# Mutating a minibinder against a Halomonas phage tail assembly protein

Target, the Halomonas phage tail assembly protein: MAEILNLDDLNNVLKQFKFQGSVYDICEISLGDFIALTAEQKTMEAKSKAGGITEAELVESYRRNVMRMIPTITADVLDKMTMRQVKTLLDFINAAALEEQLDEDQAKK

Starting binder: SEEERAEWFADLLEALMNFFITFPVIYAIREIRREAEERGEEDEEEIIEAILRLLEEAMKRYPYQREYLQRYYDEYKRQLQ

This is the structural model for those sequences.
């Protein structure tokens, strides 16, 4: 009998949030998205130093990266958020990944 | 207002720049732990100290994200005490 590796068992939900009555999962980034994120970081860092990031570039980067972390959300849903909600969500996503890692490390003790 | 929009832009930019370093830092922490496990290191305090050194280096590399990283540095340091 051949064993079947179920890779879906390794897919971690880091945190959840609710918006307009729906619950969304914040998940670990895929390898392909991590590679793209790393390349984007270098570009955005260079533009930030030069003072050349436009509002449109910033908003598009926000949408792209939030959708990387939240597989079921769409741009239509994201575009319904207020500026305060946008900032709050991104801060929450940033914290969720590191807090999950911290919690895992504390549990190993 | 133009001031509110400028403040929002700066806040979102900061949060996005924090986002860009988050997974590289996490994967480096996991690599420290994976390497320790491969060599049979069982001293959790030595693993935590390696993580603290990583976070110190990250704060030097990304000084604008120092306050963001400092939270996690402080929490890991608390585990040694």
């Amino acid at each position: 009998m051949a064993e079947i590796l179920n890779l879906d068992d390794l897919n971690n939900v880091l945190k959840q949030f609710k918006f307009q009555g729906s619950v969304y999962d914040i998940c670990e980034i895929s390898l392909g998205d991590f590679i793209a994120l790393t390349a984007e970081q270098k570009t955005m860092e260079a533009k930030s130093k030069a003072g050349g990031i436009t509002e449109a570039e910033l908003v598009e980067s926000y949408r792209r990266n939030v959708m990387r972390m939240i597989p079921t959300i769409t741009a239509d849903v994201l575009d319904k958020m207020t500026m305060r909600q946008v900032k709050t969500l991104l801060d929450f996503i940033n914290a969720a990944a590191l807090e999950e890692q911290l919690d895992e490390d504390q549990a190993k003790k | 207002s133009e001031e509110e929009r400028a403040e929002w832009f700066a806040d979102l930019l900061e949060a996005l720049m924090n986002f860009f370093i988050t997974f590289p830092v996490i994967y480096a922490i996991r690599e420290i732990r994976r390497e320790a496990e491969e060599r049979g290191e069982e001293d959790e305090e030595e693993i935590i100290e390696a993580i603290l050194r990583l976070l110190e280096e990250a704060m030097k590399r990304y000084p604008y994200q120092r306050e963001y990283l400092q939270r996690y540095y402080d929490e890991y340091k608390r585990q040694l005490q």

All structures and binding outcomes here were predicted by computation, and none was measured.

## Step 1

The mutations were p.Tyr27Glu and p.Glu37Asp, in binder helix 1. Tyr27 had packed against target Phe34, and Glu37 had formed a salt bridge with target Lys108. Predicted affinity was lower than for the starting design, which remained the current lead. Glu27 found no steady partner and the shorter Asp37 hardly reached the lysine; either loss could have mattered.

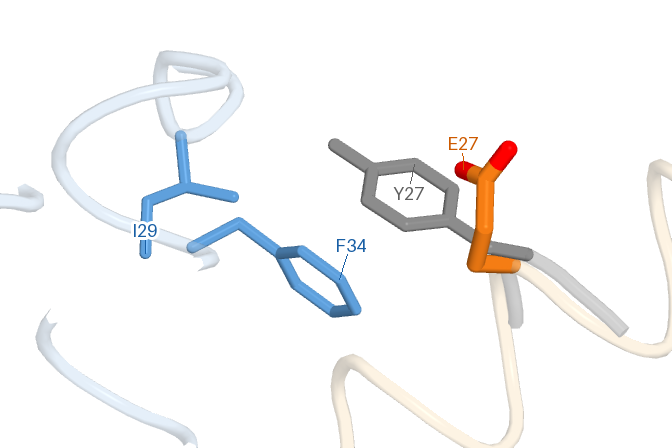
The p.Tyr27Glu site beside target Ile29 and Phe34, with the old side chain gray, the new one orange and target residues blue. The close-ups each come from a single predicted structure, whose polar contacts are dashed; the description keeps to bonds found in a majority of the models.

## Step 2

This step combined p.Ala15Ser, p.Tyr27Arg and p.Arg30Met in helix 1 with p.Gln79Glu in helix 3. The old residues had touched, respectively, target Leu90 and Asn94, Phe34, Glu28 and Gln101, and Gln106. The set was predicted to be damaging and was dropped. Ser15 added hydrogen bonds to target Lys87 and Asp91, and Glu79 paired with target Lys109. However, Met30 lost both of the arginine's polar links, perhaps outweighing those gains.

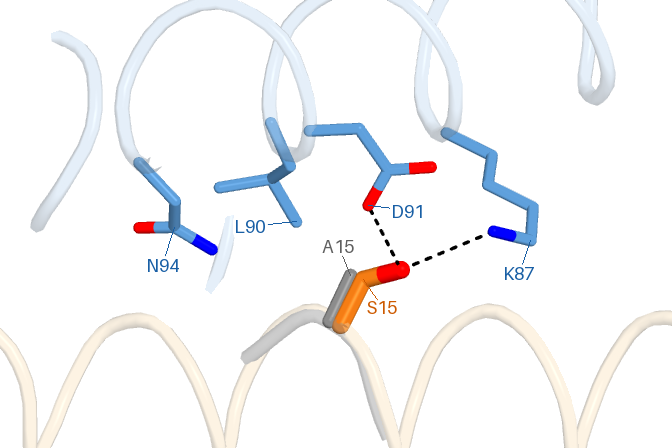
The p.Ala15Ser site with target Lys87, Leu90, Asp91 and Asn94.

## Step 3

Next came p.Leu12Met, p.Ala15Met, p.Phe23Ile and, in helix 2, p.Arg61Asn. Binder Leu12 and Ala15 had lain against target Leu58, Tyr62, Val86 and Leu90, Phe23 against target Ile29, Phe34, Met69 and Ala97, and Arg61 against target Glu45. By the model, this variant was less likely to bind than the current lead. Both methionines broadened their packing, but neutral Asn61 lost its salt bridge, one possible cost.

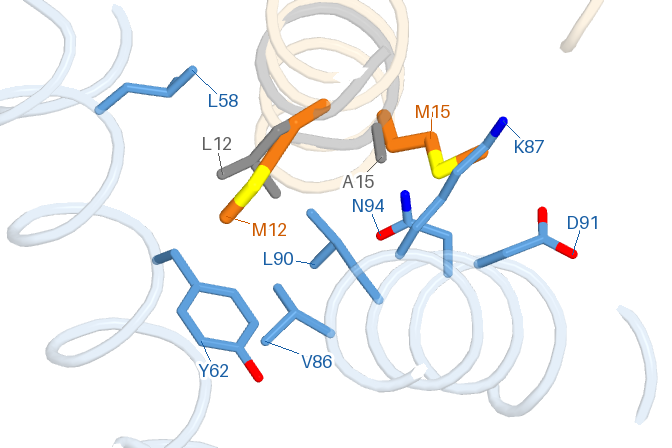
The p.Leu12Met and p.Ala15Met sites near target Leu58, Tyr62, Val86 and Leu90.

## Step 4

Helix 1 received p.Phe9Pro, p.Ala15Ser, p.Phe23Asn and p.Tyr27His. Phe9 had covered target Ile53, Thr54, Glu55 and Leu58, Ala15 had touched target Leu90, and the other two rings had shared target Phe34. Predicted affinity fell, so the current lead stayed. Ser15 again made its hydrogen bonds, but Pro9 only grazed target Leu58, Asn23 kept just Phe34, and His27 disengaged. Lost aromatic packing and a helix-straining proline were plausible causes.

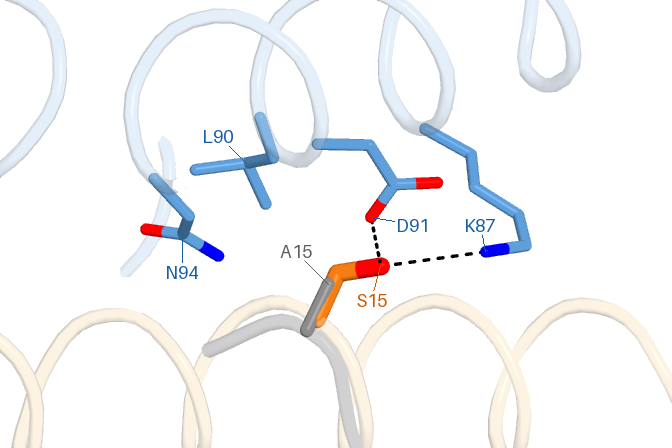
The p.Ala15Ser site among target Lys87, Leu90, Asp91 and Asn94.

## Step 5

The mutations p.Thr22Val and p.Arg71Thr altered a helix 1 contact with target Leu98 and a helix 3 salt bridge to target Glu99. The pair was predicted to be damaging and was discarded. Val22 packed against target Asn94 instead, Thr71 had no steady partner, and binder Tyr68 lost its hydrogen bond to the Asn94 backbone. Weaker anchoring of helix 3 may have contributed.

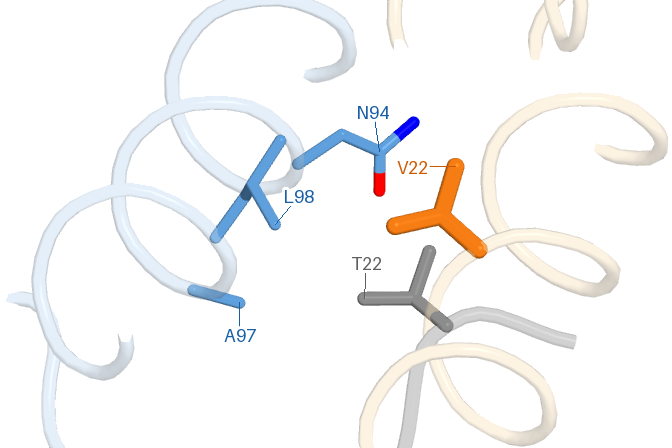
The p.Thr22Val site with target Asn94, Ala97 and Leu98.

## Step 6

Here p.Phe19Ala accompanied p.Arg33Asn in helix 1. Phe19 had nestled among target Leu37, Asn65, Met69 and Ile93, while Arg33 had paired with target Asp105 near Lys108. Predicted affinity was lower than the current lead's. Asn33 hydrogen-bonded to both its neighbors, but Ala19 scarcely touched the target, probably leaving a largely hydrophobic pocket empty.

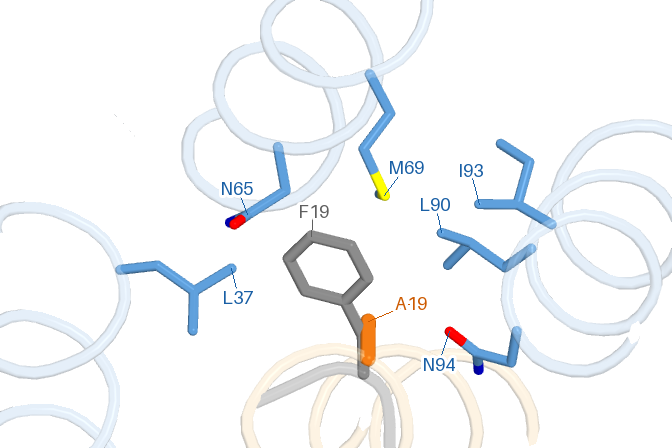
The p.Phe19Ala site with target Leu37, Asn65, Met69 and Ile93.

## Step 7

The helix 1 mutations p.Met17Val and p.Tyr27Asp replaced residues that had packed against target Met44 and Glu45, and target Phe34, respectively. This design was far less likely to bind, by the model, and was set aside. Short, branched Val17 lost steady contact. Asp27 still touched Phe34, although a carboxylate is presumably a poor partner for an aromatic ring.

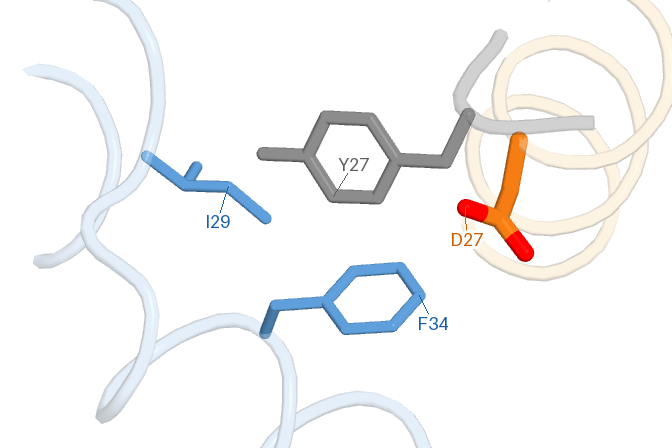
The p.Tyr27Asp site beside target Ile29 and Phe34.

## Step 8

This step paired p.Phe23Gln with p.Gln79Leu. Binder Phe23 had contacted target Ile29, Phe34, Met69 and Ala97, and Gln79 had rested on target Gln106. The pair was predicted to be advantageous and became the current lead. Gln23 packed against target Phe34, Leu37 and Met69, while Leu79 added packing and a backbone hydrogen bond to target Lys109. Position 23 evidently did not require a ring, though neither mutation could be credited alone.

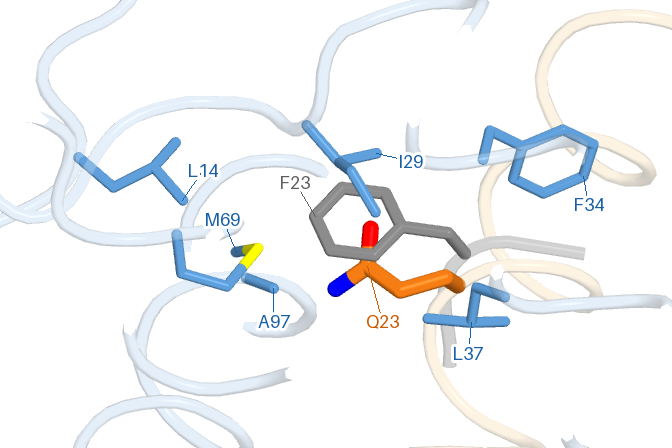
The p.Phe23Gln site with target Ile29, Phe34, Leu37, Met69 and Ala97.

## Step 9

The mutations were p.Glu2Pro, p.Ala15Ser and p.Arg33Trp in helix 1, and p.Glu45Asp in helix 2. Binder Glu2 and Glu45 had lacked steady contacts, Ala15 had touched target Leu90 and Asn94, and Arg33 had paired with target Asp105 beside Lys108. Predicted affinity rose, and all four were carried into the new current lead.

Ser15 hydrogen-bonded to target Lys87 and Asp91, Asp45 formed a salt bridge with target Lys109, and Pro2 stayed clear. Trp33 packed against both neighbors and hydrogen-bonded to Asp105, without placing a positive charge beside Lys108. These changes may have acted together, since Ser15 had also appeared in two rejected designs.

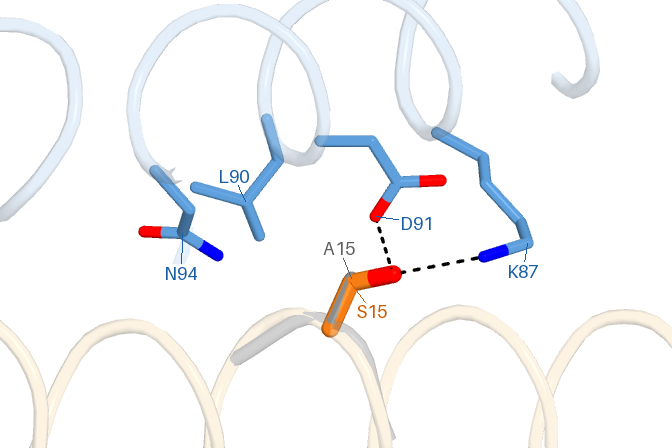
The p.Ala15Ser site facing target Lys87, Leu90, Asp91 and Asn94.

## Step 10

Helix 1 took p.Ser15Met and p.Met17Lys, and helix 3 took p.Glu75Asp and p.Leu79Val. The old residues had contacted, in order, target Lys87 and Asp91, Met44, Leu102, and Gln106. Predicted affinity dropped sharply, leaving the current lead in place. The helix 3 contacts survived, but Met15 lost the serine's side-chain hydrogen bonds and Lys17 abandoned target Met44, making helix 1 the likelier source of trouble.

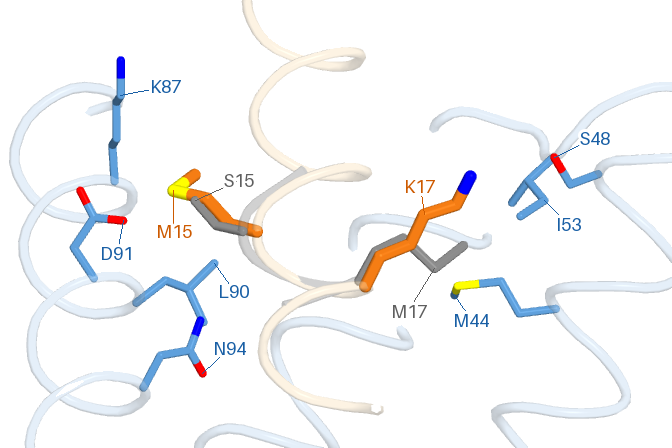
The p.Ser15Met and p.Met17Lys sites near target Met44, Ser48, Lys87 and Asp91.

## Step 11

This step introduced p.Arg5Pro, p.Trp8Leu, p.Asp11Leu and p.Arg30Lys along helix 1. Arg5 and Trp8 had engaged target Glu55, Trp8 also Met83, Asp11 target Lys87, and Arg30 target Glu28 and Gln101. The set was predicted to be severely damaging and was rejected. The binder shifted on the target: Pro5 lost the salt bridge, Leu8 kept only Met83, and Leu11 disengaged. Lys30 paired with target Glu104, but the start of the helix had probably lost its anchorage.

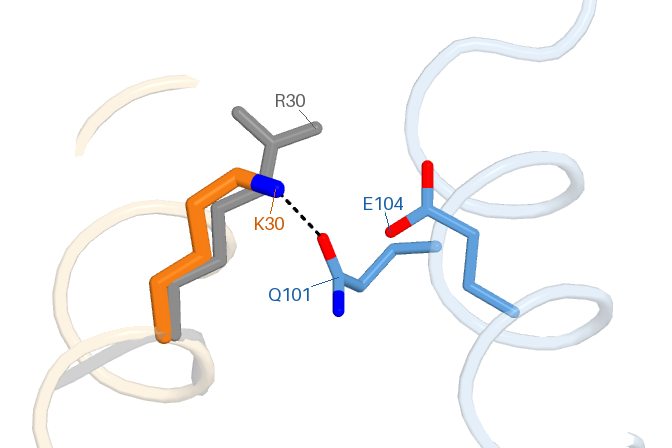
The p.Arg30Lys site with target Gln101 and Glu104, the old binder laid onto the new pose.

## Step 12

The mutations p.Leu12Phe and p.Leu16Ser changed two helix 1 leucines. Both had touched target Leu58, with Leu12 also reaching Val86 and Leu16 reaching Ser61 and Leu90. The model made this variant less likely to bind than the current lead. Phe12 added target Tyr62 and Leu90, but small, polar Ser16 made only glancing contact, probably leaving a gap in the hydrophobic packing.

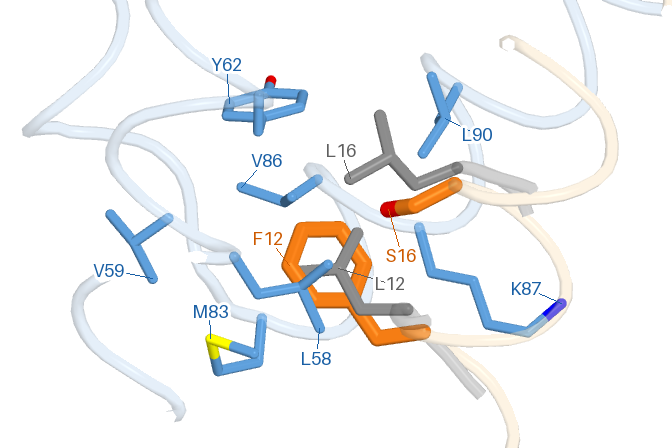
The p.Leu12Phe and p.Leu16Ser sites with target Leu58, Tyr62, Val86 and Leu90.

## Step 13

Next were p.Ser1Glu, p.Arg30Lys, p.Tyr62Phe and p.Leu79Arg. Binder Ser1 had been free, Arg30 had engaged target Glu28 and Gln101, loop residue Tyr62 had hydrogen-bonded to target Gln41, and Leu79 had touched target Gln106. The set was predicted to be tolerated, without displacing the current lead. Lys30 and Arg79 formed salt bridges with target Glu104 and Asp103, while Phe62 lost the hydrogen bond. Gains and losses may have balanced.

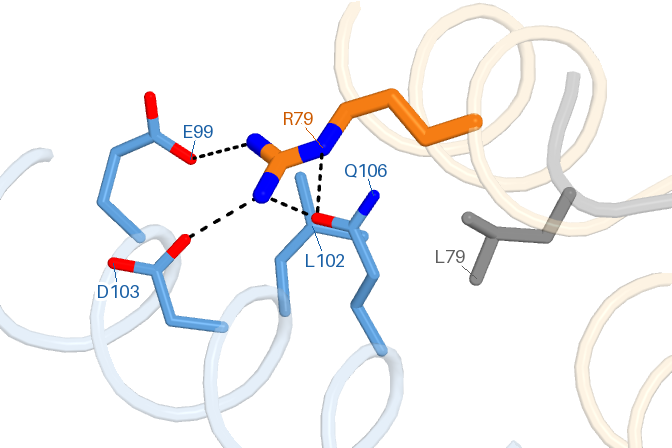
The p.Leu79Arg site with target Glu99, Leu102, Asp103 and Gln106.

## Step 14

Helix 1 received p.Leu13Ile, p.Leu16Val, p.Phe19Leu and p.Tyr27Lys. Both leucines had packed against target Leu58, Phe19 had filled its pocket, and Tyr27 had touched target Phe34. Predicted affinity was much lower, and the current lead was kept. Ile13 and Lys27 retained their partners, but Val16 lost target Ser61 and Leu90, and Leu19 packed only against target Asn65. Shrinking two neighboring hydrophobic side chains probably hollowed out the interface.

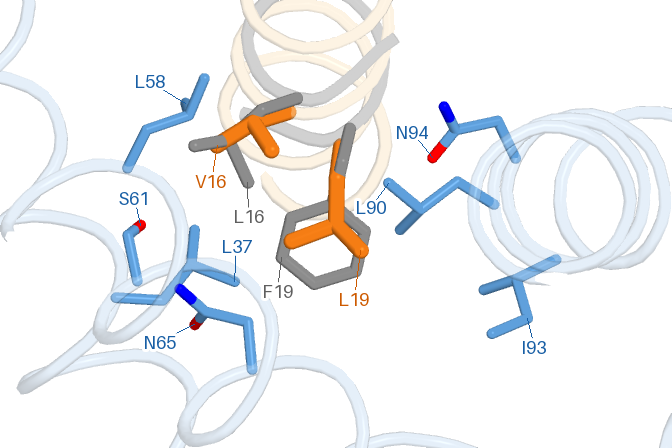
The p.Phe19Leu and p.Leu16Val sites with target Leu37, Leu58, Asn65, Leu90 and Ile93.

## Step 15

This step combined p.Tyr27Ala, p.Ile29Leu, p.Arg30Tyr and p.Glu75Ile. The old residues had touched, respectively, target Phe34, Gln101, both Glu28 and Gln101, and Leu102. The combination was predicted to be damaging and was not kept. Only Tyr30 lost its partners, suggesting, alongside the tolerated lysine, that this position favored a positive charge.

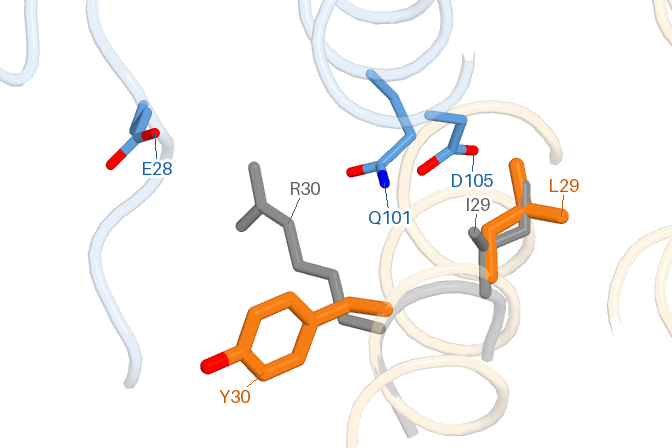
The p.Ile29Leu and p.Arg30Tyr sites with target Glu28, Gln101 and Asp105.

## Step 16

The mutations were p.Phe19Met, p.Tyr62Trp, p.Tyr72Leu and p.Leu79Gln. Binder Phe19 had occupied its pocket, Tyr62 had bonded to target Gln41, and helix 3 residues Tyr72 and Leu79 had touched target Leu98 and Gln106. Predicted affinity was essentially unchanged, so the current lead stood. Trp62 lost the hydrogen bond, while Leu72 added target Leu102. Met19 retained target Asn65, Leu90 and Ile93, its long, flexible chain apparently replacing much of the ring.

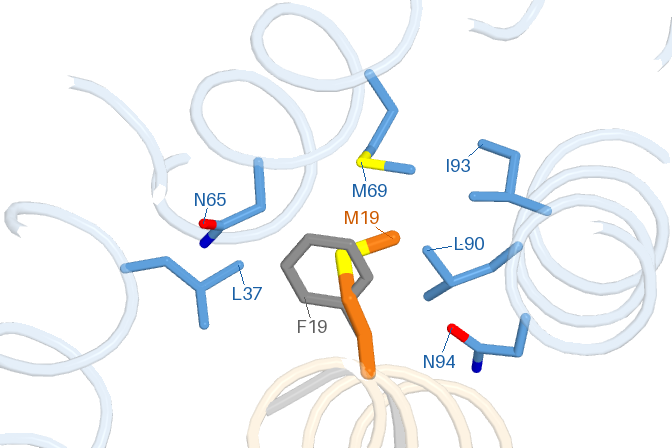
The p.Phe19Met site with target Leu37, Asn65, Met69, Leu90 and Ile93.

## Step 17

Here p.Ser15Asn, p.Phe19Ile and p.Gln23Glu joined p.Glu44Lys in helix 2. Ser15 had bonded to target Lys87 and Asp91, Phe19 and Gln23 had shared target Leu37 and Met69, and Glu44 had touched target Lys109. By the model, the result was less likely to bind than the current lead. Asn15 traded those bonds for one to target Asn94, Ile19 packed only against Met69, and Glu23 placed a charge among hydrophobic residues. Any of these could have hurt.

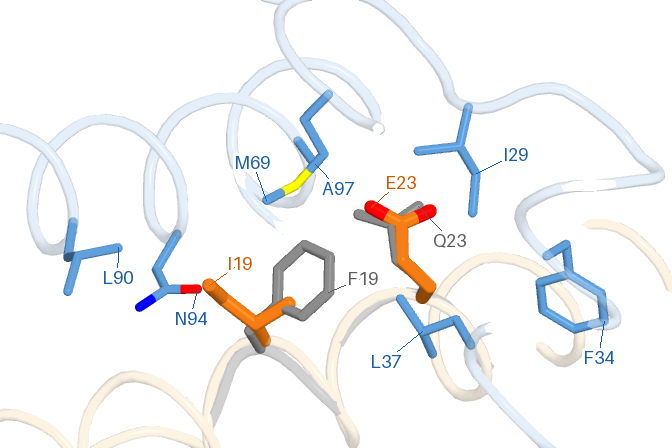
The p.Phe19Ile and p.Gln23Glu sites with target Ile29, Phe34, Leu37 and Met69.

## Step 18

This step introduced p.Ser15Tyr, p.Tyr27Phe, p.Trp33Lys and p.Tyr76Asn. Ser15 had bonded to target Lys87 and Asp91, Tyr27 had touched target Phe34, and Trp33 and helix 3 residue Tyr76 had both gripped target Asp105. The set was predicted to be strongly damaging and was discarded. Phe27 added target Ile29, but Tyr15 lost the serine's side-chain hydrogen bonds, and neither Lys33 nor Asn76 held Asp105. These polar losses probably compounded one another.

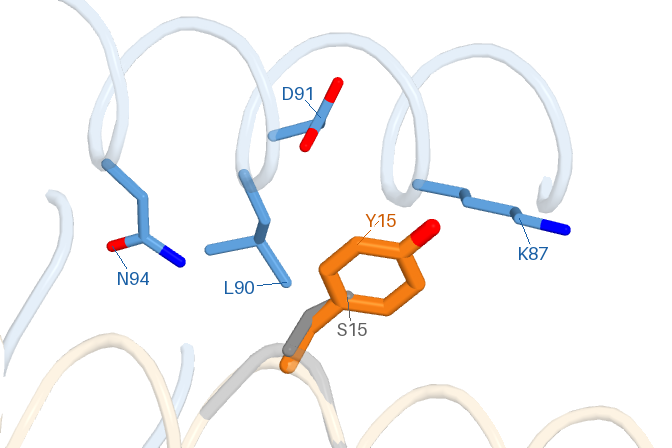
The p.Ser15Tyr site with target Lys87, Leu90, Asp91 and Asn94.

## What the predictions favor

The best design came from step 9 and carried p.Glu2Pro, p.Ala15Ser, p.Phe23Gln, p.Arg33Trp, p.Glu45Asp and p.Gln79Leu. Its interface was confidently modelled, and its predicted affinity was much higher than the starting binder's.

Final binder: SPEERAEWFADLLESLMNFFITQPVIYAIREIWREAEERGEEDEDEIIEAILRLLEEAMKRYPYQREYLQRYYDEYKRLLQ

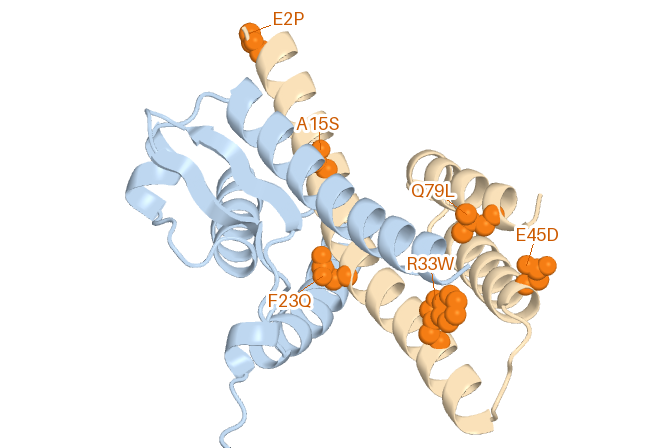
The final complex, with the target pale blue, the binder pale orange and side chains that differ from the start as orange spheres.

Because mutations always came in groups, preferences at single positions remained inferences. The predictions favored large hydrophobic side chains along binder helix 1: Trp8, Phe9, Leu12, Leu16, Met17, Phe19 and Phe20, covering target Leu37, Met44, Leu58, Met83, Val86, Leu90 and Ile93. Methionine was tolerated at 19, and glutamine served at 23.

Around this core, they favored small, hydrogen-bonding Ser15 against target Lys87 and Asp91, positive charges at binder positions 5, 30 and 71, and acidic Asp45 near target Lys109. Aromatic residues able to donate hydrogen bonds, Trp33 and Tyr76, suited target Asp105. Binder positions 62 and 79 appeared permissive.

The predictions argued against shrinking binder residues 16, 17 or 19, placing proline at 5 or 9, putting acidic residues beside target Phe34, and giving up the hydrogen bonds to target Asp105.